# Nanobody variants against a bacterial AMMECR1 domain-containing protein

The target is a bacterial AMMECR1 domain-containing protein.

Target sequence: MRHTDEERKTLLSAAREVITAATEGRTPRLPEPPPRLLEPGGAFVTLHKRGALRGCIGHILADRPLWEVVQEMAYESAFRDPRFPPVTGPEVPLLDIEISILSSLFPIAPEEVEVGTHGLLIRKGWHSGLLLPQVPVEQGWDRETFLAHTCLKAGLPPDAWKSPDAQLFGFTAEVFGERDYE

Starting nanobody: QVQLVESGGGLVQPGGSLRLSCAASGRGFSLYSMNWVRQPPGKGLEWVSGIFNPNDAKVYADSVEGRFTIIRDNDKKMVYLQMTSLKTEDTAVYYCAKDTGRIYNGGVGYESEGQGTQVTVSS

Folding the sequences together gives this model.
């Protein structure tokens, strides 16, 4: 079930406060969350700066309250994404924050994959890789190109999804960002 | 904090059997994918088997398929590796590993191996 606008705004505000407070060396000032946000959930926090990716870390298991996961992923995306240096105070006003709340994973056949609907997780042996559902839409990929890039994200050959040894999982995501409420 | 404790290793003749155990602590055990990896003498780590949530799919390296069985008991927070038809090539320290669910640049993170348990297959 889709989260309410108030629940979504609460999560976005918490993500921004966590990042802001950290750059200022202080404890975040956070409200008591709506009760639904205390239910377990998986999420990604994605940061853009002037349209370019600035950080994106996620947690896919529903093992802790969504409220806590979003706060932790905001911090991780801003300060512990190894692709980028830690976010600085002057950068904070330049960030756009987007949250993706994930469904449970389900097994999916390659022919069932729908661009614009599904994110993918592929696993073969100890290799695994994940792409969010908005990625192939943003990139203009067809279904097979999406499958190939998911394999590459896992460190696998682009055709690994054809192997009977590979396990393919789909998921959906509820995606919202600060721009939705400007 | 999660701890994993391996046990059940030993000395066994070729063709023999052993059952390895991995005791886990912490919340949400049933949500995590679990793996067995091994380190043969003088070699790097190699992946042996995994059991992947949500569908409990059991997966095996080619070298052990048909001989090893991975088993999960969520009530006891245990993962087992039932090994049969053991070969000298199976000699290694065996570790269990948990997928953390954390995604960095698309890859899934693994969390903490215990001390391992030694399996020696020798005449």
């Amino acid at each position: 079930m889709r989260h309410t606008d108030e629940e979504r705004k609460t999560l976005l505000s918490a993500a921004r406060e966590v990042i802001t407070a950290a750059t200022e060396g202080r404890t975040p000032r956070l409200p008591e969350p709506p009760p639904r946000l205390l239910e377990p959930g998986g999420a990604f926090v994605t940061l853009h700066k002037r349209g370019a990716l600035r950080g994106c870390i996620g947690h896919i298991l529903a093992d802790r309250p969504l409220w806590e996961v979003v706060q932790e992923m905001a911090y991780e995306s801003a300060f512990r994404d190894p692709r980028f240096p830690p976010v600085t105070g002057p950068e904070v006003p330049l960030l756009d924050i987007e949250i993706s709340i994930l469904s449970s994973l389900f097994p999916i056949a390659p022919e069932e994959v729908e661009v614009g609907t599904h994110g993918l997780l592929i696993r073969k042996g100890w290799h695994s890789g994940l792409l969010l559902p908005q990625v192939p839409v943003e990139q203009g990929w067809d279904r097979e190109t999406f499958l190939a890039h998911t394999c590459l994200k896992a460190g696998l050959p682009p055709d690994a999804w054809k192997s009977p040894d590979a396990q393919l999982f789909g998921f959906t995501a509820e995606v919202f960002g600060e721009r939705d409420y400007e | 904090q999660v701890q994993l404790v391996e046990s059940g290793g030993g000395l066994v003749q070729p063709g023999g059997s052993l059952r390895l155990s991995c005791a886990a602590s912490g919340r949400g055990f049933s949500l995590y994918s679990m793996n067995w990896v091994r380190q043969p003498p003088g070699k790097g780590l190699e992946w042996v088997s995994g059991i992947f949530n949500p569908n409990d799919a059991k997966v095996y390296a080619d070298s052990v398929e048909g001989r090893f069985t991975i088993i999960r008991d969520n009530d006891k927070k245990m993962v087992y590796l039932q090994m049969t038809s053991l070969k000298t090539e199976d000699t290694a320290v065996y570790y269990c590993a948990k997928d953390t669910g954390r995604i960095y640049n698309g890859g899934v993170g693994y969390e903490s191996e215990g001390q391992g348990t030694q399996v020696t297959v020798s005449s």

Every structure and every effect on binding described here comes from computation, and none from measurement.

## The base of CDR3

The first mutant is D99F+T100S (numbered sequentially along the chain), and its predicted binding is weaker than that of the start. Binder Asp99 forms a salt bridge with target Arg123, while Thr100 only grazes target His59 and Leu61. The mutant cannot be placed on the target with confidence. Losing the charge pair is a likely cause, though neither mutation is tested alone.

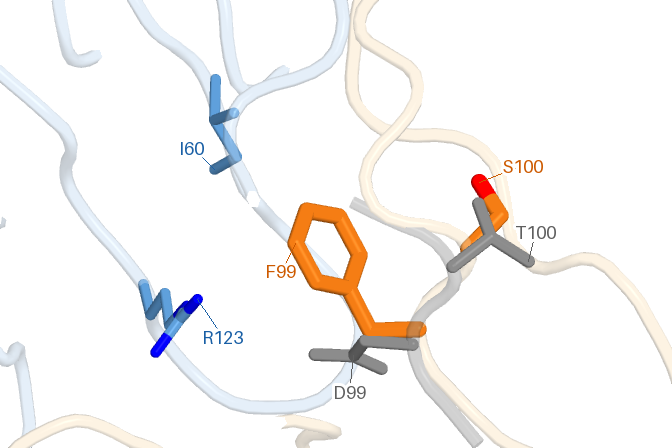
D99F+T100S beside target Ile60 and Arg123, with old side chains in gray, new ones in orange and target residues in blue. Only one of the repeated predictions is pictured each time, with dashes for its possible hydrogen bonds; the discussion ignores those that don't recur across predictions.

With T100D+R102N+Y110F, predicted affinity falls, and the start remains the running best. Binder Arg102 pairs with target Glu72 and rests against Met73, although it lies near the like charge of target Arg64. Binder Tyr110 packs against target Trp126 and hydrogen-bonds to its backbone. No reliable pose emerges, perhaps because asparagine cannot keep the salt bridge and phenylalanine has no hydroxyl to offer.

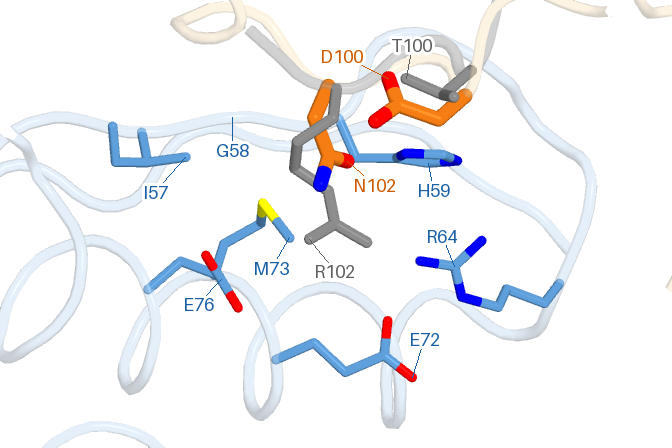
R102N and T100D with target Ile57, His59, Arg64, Glu72 and Met73.

## CDR2 and the middle of CDR3

F52W+Y104E makes predicted binding much stronger and becomes the running best. In CDR2, Phe52 touches only target Arg123, whereas the larger tryptophan also reaches Lys124 and Gln167. A broad ring suits the long aliphatic stems of these strand residues. In CDR3, Glu104 loses the tyrosine's hydrogen bond to target Glu76 but keeps target Ile57 and adds Pro82.

Other binder residues adjust as well. Val59 meets target Gln167, and Arg102 leaves target Glu72, Met73 and the repulsive Arg64 for a salt bridge with Glu76 and a hydrogen bond to the Arg80 backbone. The gain cannot be divided between the two mutations.

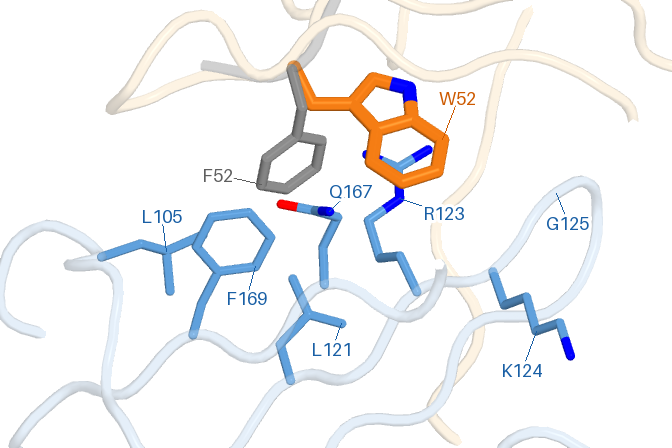
F52W among target Arg123, Lys124, Gly125, Gln167 and Phe169.

Predicted affinity falls sharply with W52F+N105G+Y110F. This mutant shrinks the ring that spans target Arg123, Lys124 and Gln167, and removes the binder Asn105 side chain, which hydrogen-bonds to target Arg83 and Lys153. It also alters the ring lying on target Trp126. Its placement is too uncertain to show which change matters most.

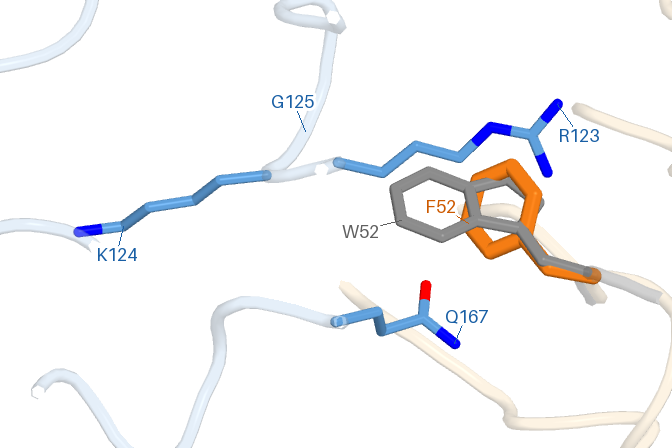
W52F with target Arg123, Lys124, Gly125 and Gln167.

S33Y+R102L greatly reduces predicted binding. In the running best, Arg102 lies along target Ile57 and makes polar contacts with Glu76 and the Arg80 backbone, neither of which a leucine side chain could form. Ser33, in CDR1, just brushes target Arg123, so a tyrosine there may crowd the site. Both explanations are inferences, since the mutant has no dependable pose.

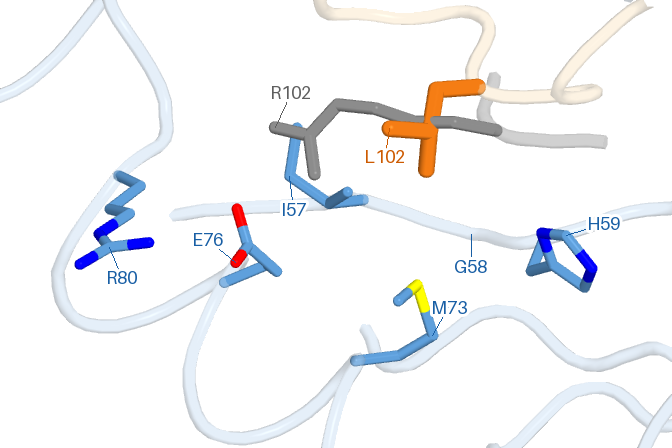
R102L with target Ile57, His59, Met73, Glu76 and Arg80.

For R102T+G107Q, predicted binding is weaker. Binder Thr102 and the Gly101 backbone gain hydrogen bonds to target His59, and binder Gln107 reaches the backbone of target Lys153. However, the arginine's contacts with target Ile57, Glu76 and Arg80 disappear, and binder Val108 leaves target Leu121. The new neutral hydrogen bonds apparently do not repay the lost salt bridge and packing.

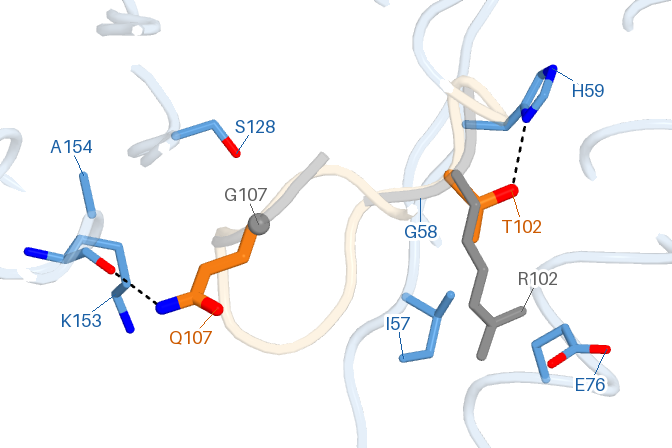
R102T+G107Q with target Ile57, His59, Glu76, Ser128 and Lys153.

N35D+N55P+Y110F brings a large fall in predicted affinity. Binder Asn55 sits against target Pro107, while Asn35 has no lasting contact with the target. Proline may distort the CDR2 turn, and aspartate may put a charge in a sheltered part of the nanobody. No convincing complex is available to check either idea or the part played by Phe110.

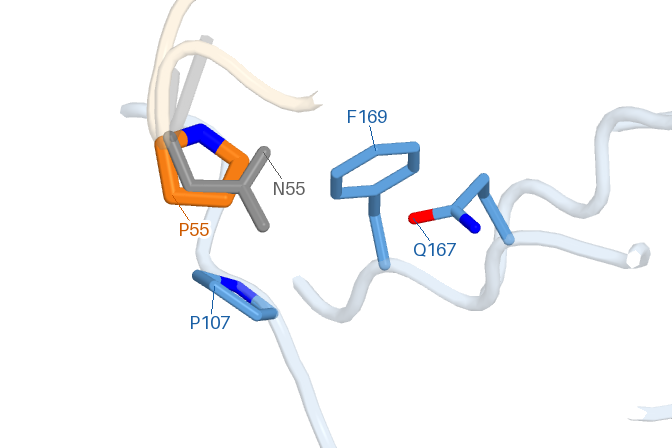
N55P laid onto the earlier design's pose, with target Pro107, Gln167 and Phe169.

## The CDR3 glycines and the edge of CDR2

Predicted binding is far weaker with G106I+G107T. Binder Gly106 makes a backbone-to-backbone hydrogen bond with target Leu130, and Gly107 skims target Ser128. The mutant finds no well-defined position. Two adjacent β-branched side chains plausibly stop the loop from approaching this target strand closely enough for the main chains to pair.

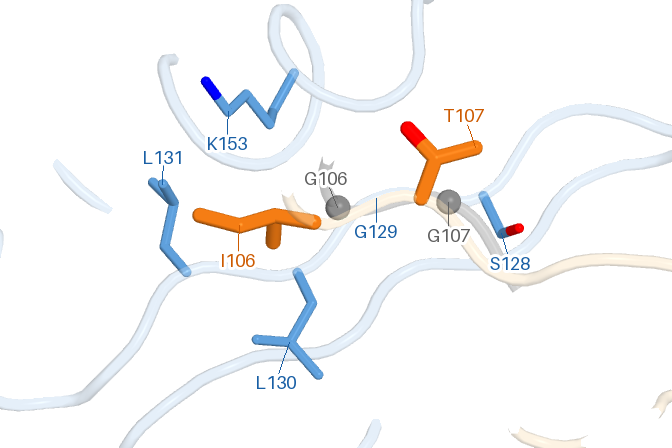
G106I+G107T with target Ser128, Gly129, Leu130, Leu131 and Lys153.

G101N+Y110F strongly reduces predicted binding. Binder Asn101 keeps the main-chain hydrogen bond to target Ile60 and adds packing against Ile60 and Leu61, while binder Phe110 still lies on target Trp126. These local contacts do not explain the result. Elsewhere, binder Glu104 loses target Ile57, Asn105 loses its hydrogen bond to target Arg83, and Val108 loses target Leu121, which suggests a costly shift of the loop.

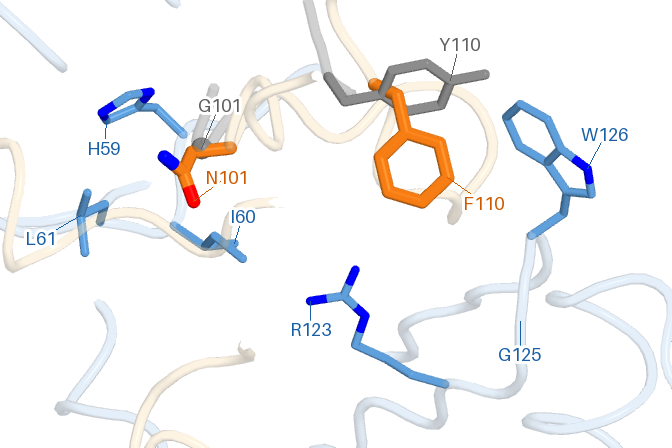
G101N+Y110F with target His59, Ile60, Leu61 and Trp126.

With N55D+Y110F, predicted affinity drops steeply. Binder Asp55 gives up the asparagine's contact with target Pro107 and hardly reaches Gln167 and Phe169, a neighbourhood that may suit a charge poorly. Binder Val59 and Val108 lose their packing on target Gln167 and Leu121, although binder Asp62 escapes the like charge of target Asp165. Phe110 again keeps target Trp126. Every mutant containing Y110F fares worse, but the mutation never appears alone, so its own cost is unknown.

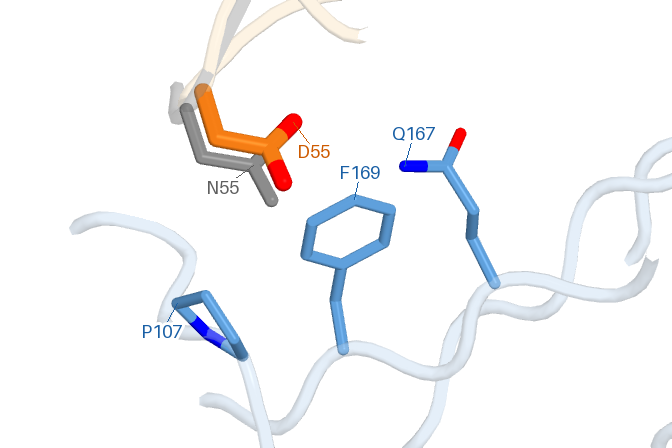
N55D with target Pro107, Gln167 and Phe169.

## The target's acidic helix and the strands around Trp126

E104R+V108L improves predicted binding and is carried forward in the running best. Binder Arg104 retains the packing on target Ile57 and Pro82 and adds a salt bridge to Glu76, matching the negative charge of that helix. Binder Leu108 keeps the valine's contacts with target Leu121 and Ser128 and extends to Ile60 and Arg123.

Binder Arg102 regains target Glu72 and hydrogen-bonds to His59, but leaves Ile57 and Arg80 and again approaches Arg64. Binder Asn105 loses its hydrogen bond to target Arg83. Better charge pairing and fuller packing may together outweigh these losses.

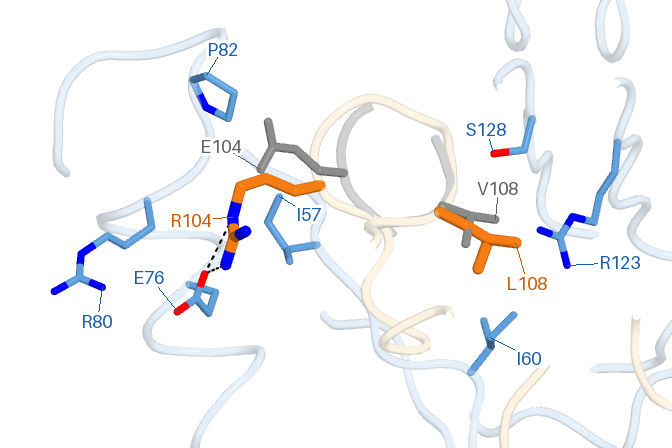
E104R+V108L with target Ile57, Ile60, Glu76, Pro82, Arg123 and Ser128.

P54L+L108D+Y110S leaves predicted binding much weaker, with no trustworthy pose. Binder Pro54 fits against target Leu105 and Phe169, and leucine changes both its shape and its backbone constraint. Asp108 would bring a charge close to target Ile60 and Leu121. Ser110 is probably too small to cover target Trp126 or keep the tyrosine's current hydrogen bond to target Arg123. Any of these could contribute.

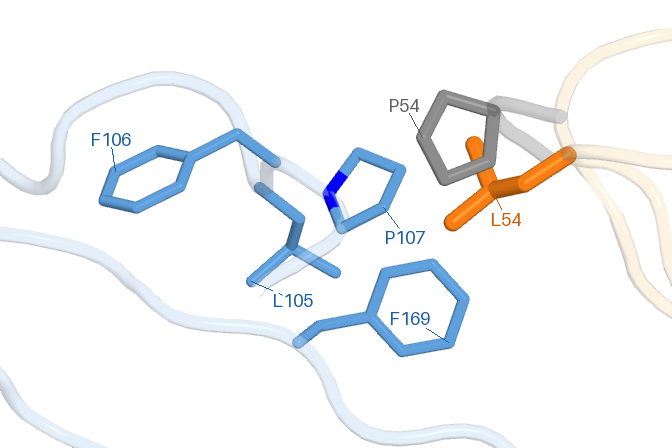
P54L with target Leu105, Phe106, Pro107 and Phe169.

Predicted affinity rises with N105M+G107R+Y110W, which becomes the running best. Binder Asn105 by now only grazes target Pro82, whereas the longer, nonpolar methionine packs against Pro82 and Arg83. Binder Arg107 adds a hydrogen bond to the target Lys153 backbone, and Trp110 stays on target Trp126 without the tyrosine's bond to Arg123. The combination gains even though binder Arg104 loses packing on target Pro82, and Leu108 on target Arg123 and Ser128.

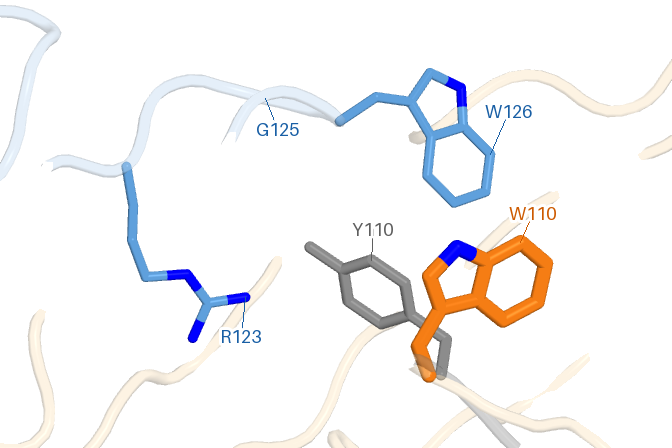
Y110W with target Arg123, Gly125 and Trp126.

N53L+M105G leaves predicted binding essentially unchanged, so the running best stands. Binder position 53 makes only glancing contact with target Phe169 as either residue. Gly105 surrenders the methionine's packing on target Pro82 and Arg83. That packing seems to be worth little, unless Leu53 compensates in a way the contacts do not show.

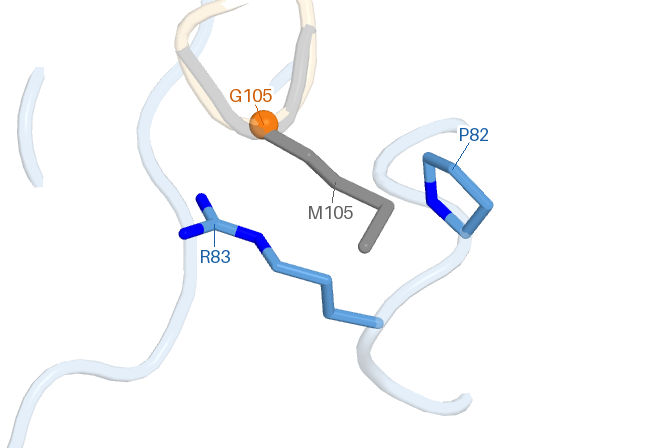
M105G with target Pro82 and Arg83.

With R102Y+R107I, predicted binding is heavily reduced. Binder Tyr102 packs against target His59, Glu72 and Met73 and hydrogen-bonds to Glu72, but cannot reproduce the arginine's salt bridges to Glu72 and Glu76. Binder Ile107 loses the hydrogen bond to the target Lys153 backbone. As with asparagine, leucine and threonine at position 102, the result is consistent with the helix preferring a positive partner.

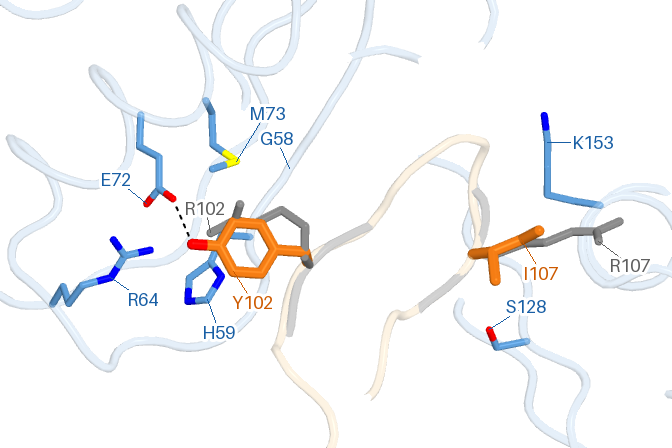
R102Y+R107I with target His59, Arg64, Glu72, Met73, Ser128 and Lys153.

R107S+L108Y lowers predicted affinity by a wide margin. Binder Ser107 is too short to hold the target Lys153 backbone and makes no stable contact. Tyr108 keeps the main-chain bond to target Ser128 and adds packing on Ile60, Arg123 and Ser128, yet binder Val59 comes away from target Gln167. The lost hydrogen bond, or displacement by the bulky ring, may outweigh the added contact.

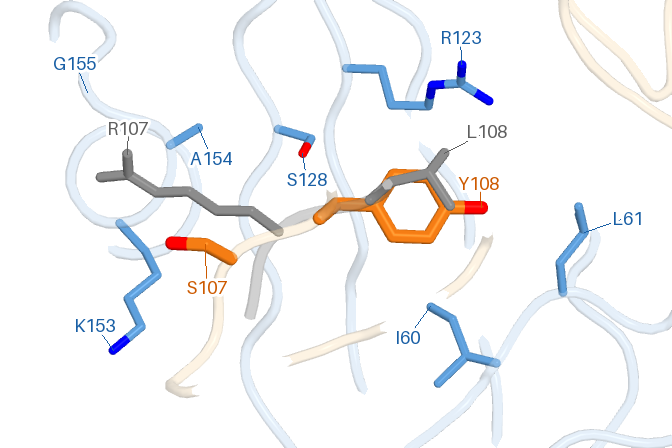
R107S+L108Y with target Ile60, Arg123, Ser128 and Lys153.

Predicted binding is far weaker for W52Q+W110E. Binder Gln52 hydrogen-bonds to target Arg123, Gln167 and the Gly125 backbone, but packs only against Arg123. Binder Glu110 loses target Trp126 altogether. Although Leu108 regains packing on target Ser128, Asn55 leaves target Pro107, and binder Ala57 and Val59 leave target Gln167. Polar contacts appear to be a poor substitute for broad aromatic surfaces here.

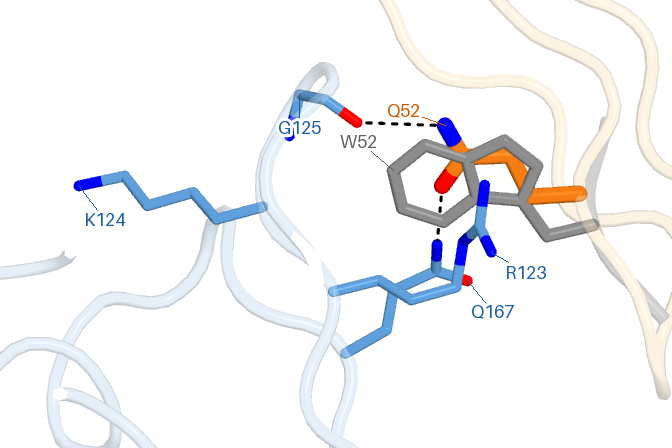
W52Q with target Arg123, Lys124, Gly125 and Gln167.

## The whole interface

The best design overall carries F52W+Y104R+N105M+G107R+V108L+Y110W. Its predicted binding is much stronger than that of the start, and its interface is modelled with confidence.

Final nanobody: QVQLVESGGGLVQPGGSLRLSCAASGRGFSLYSMNWVRQPPGKGLEWVSGIWNPNDAKVYADSVEGRFTIIRDNDKKMVYLQMTSLKTEDTAVYYCAKDTGRIRMGRLGWESEGQGTQVTVSS

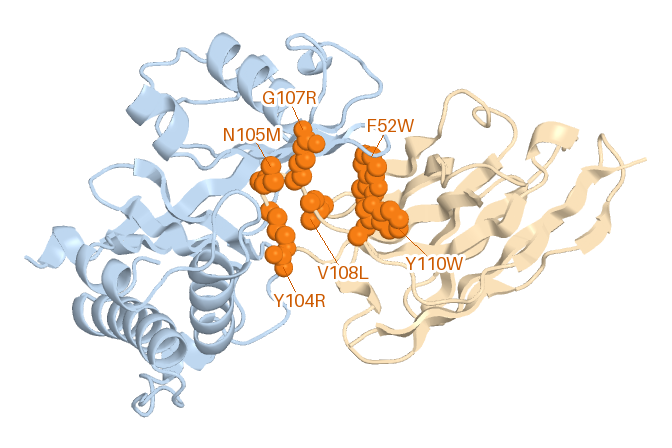
The final complex, with the target in pale blue, the binder in pale orange and side chains that differ from the start as orange spheres.

The predictions favor a CDR3 whose main chain lies close against the target. Binder Gly101, Ile103 and Gly106 pair with the backbones of target Ile60, Gly58 and Leu130, respectively. Ile103, never varied, also fills the hydrophobic patch of target Phe44, Ile60 and Leu130.

Around this core they favor complementary charges: binder Asp99 for target Arg123, and Arg102 and Arg104 for the target helix bearing Glu72 and Glu76. They also favor large aromatics at binder positions 52 and 110, a long hydrogen-bond donor at 107, an aliphatic residue at 108, and Pro54 and Asn55 left in place. Positions 53 and 105 look more tolerant.

The changes to avoid are neutralizing 99 or 102, adding bulk at 101 or 106, placing acids at 55, 108 or 110, and trading aromatic packing for hydrogen bonds. Because every mutant combines several mutations, each of these single-position preferences remains an inference.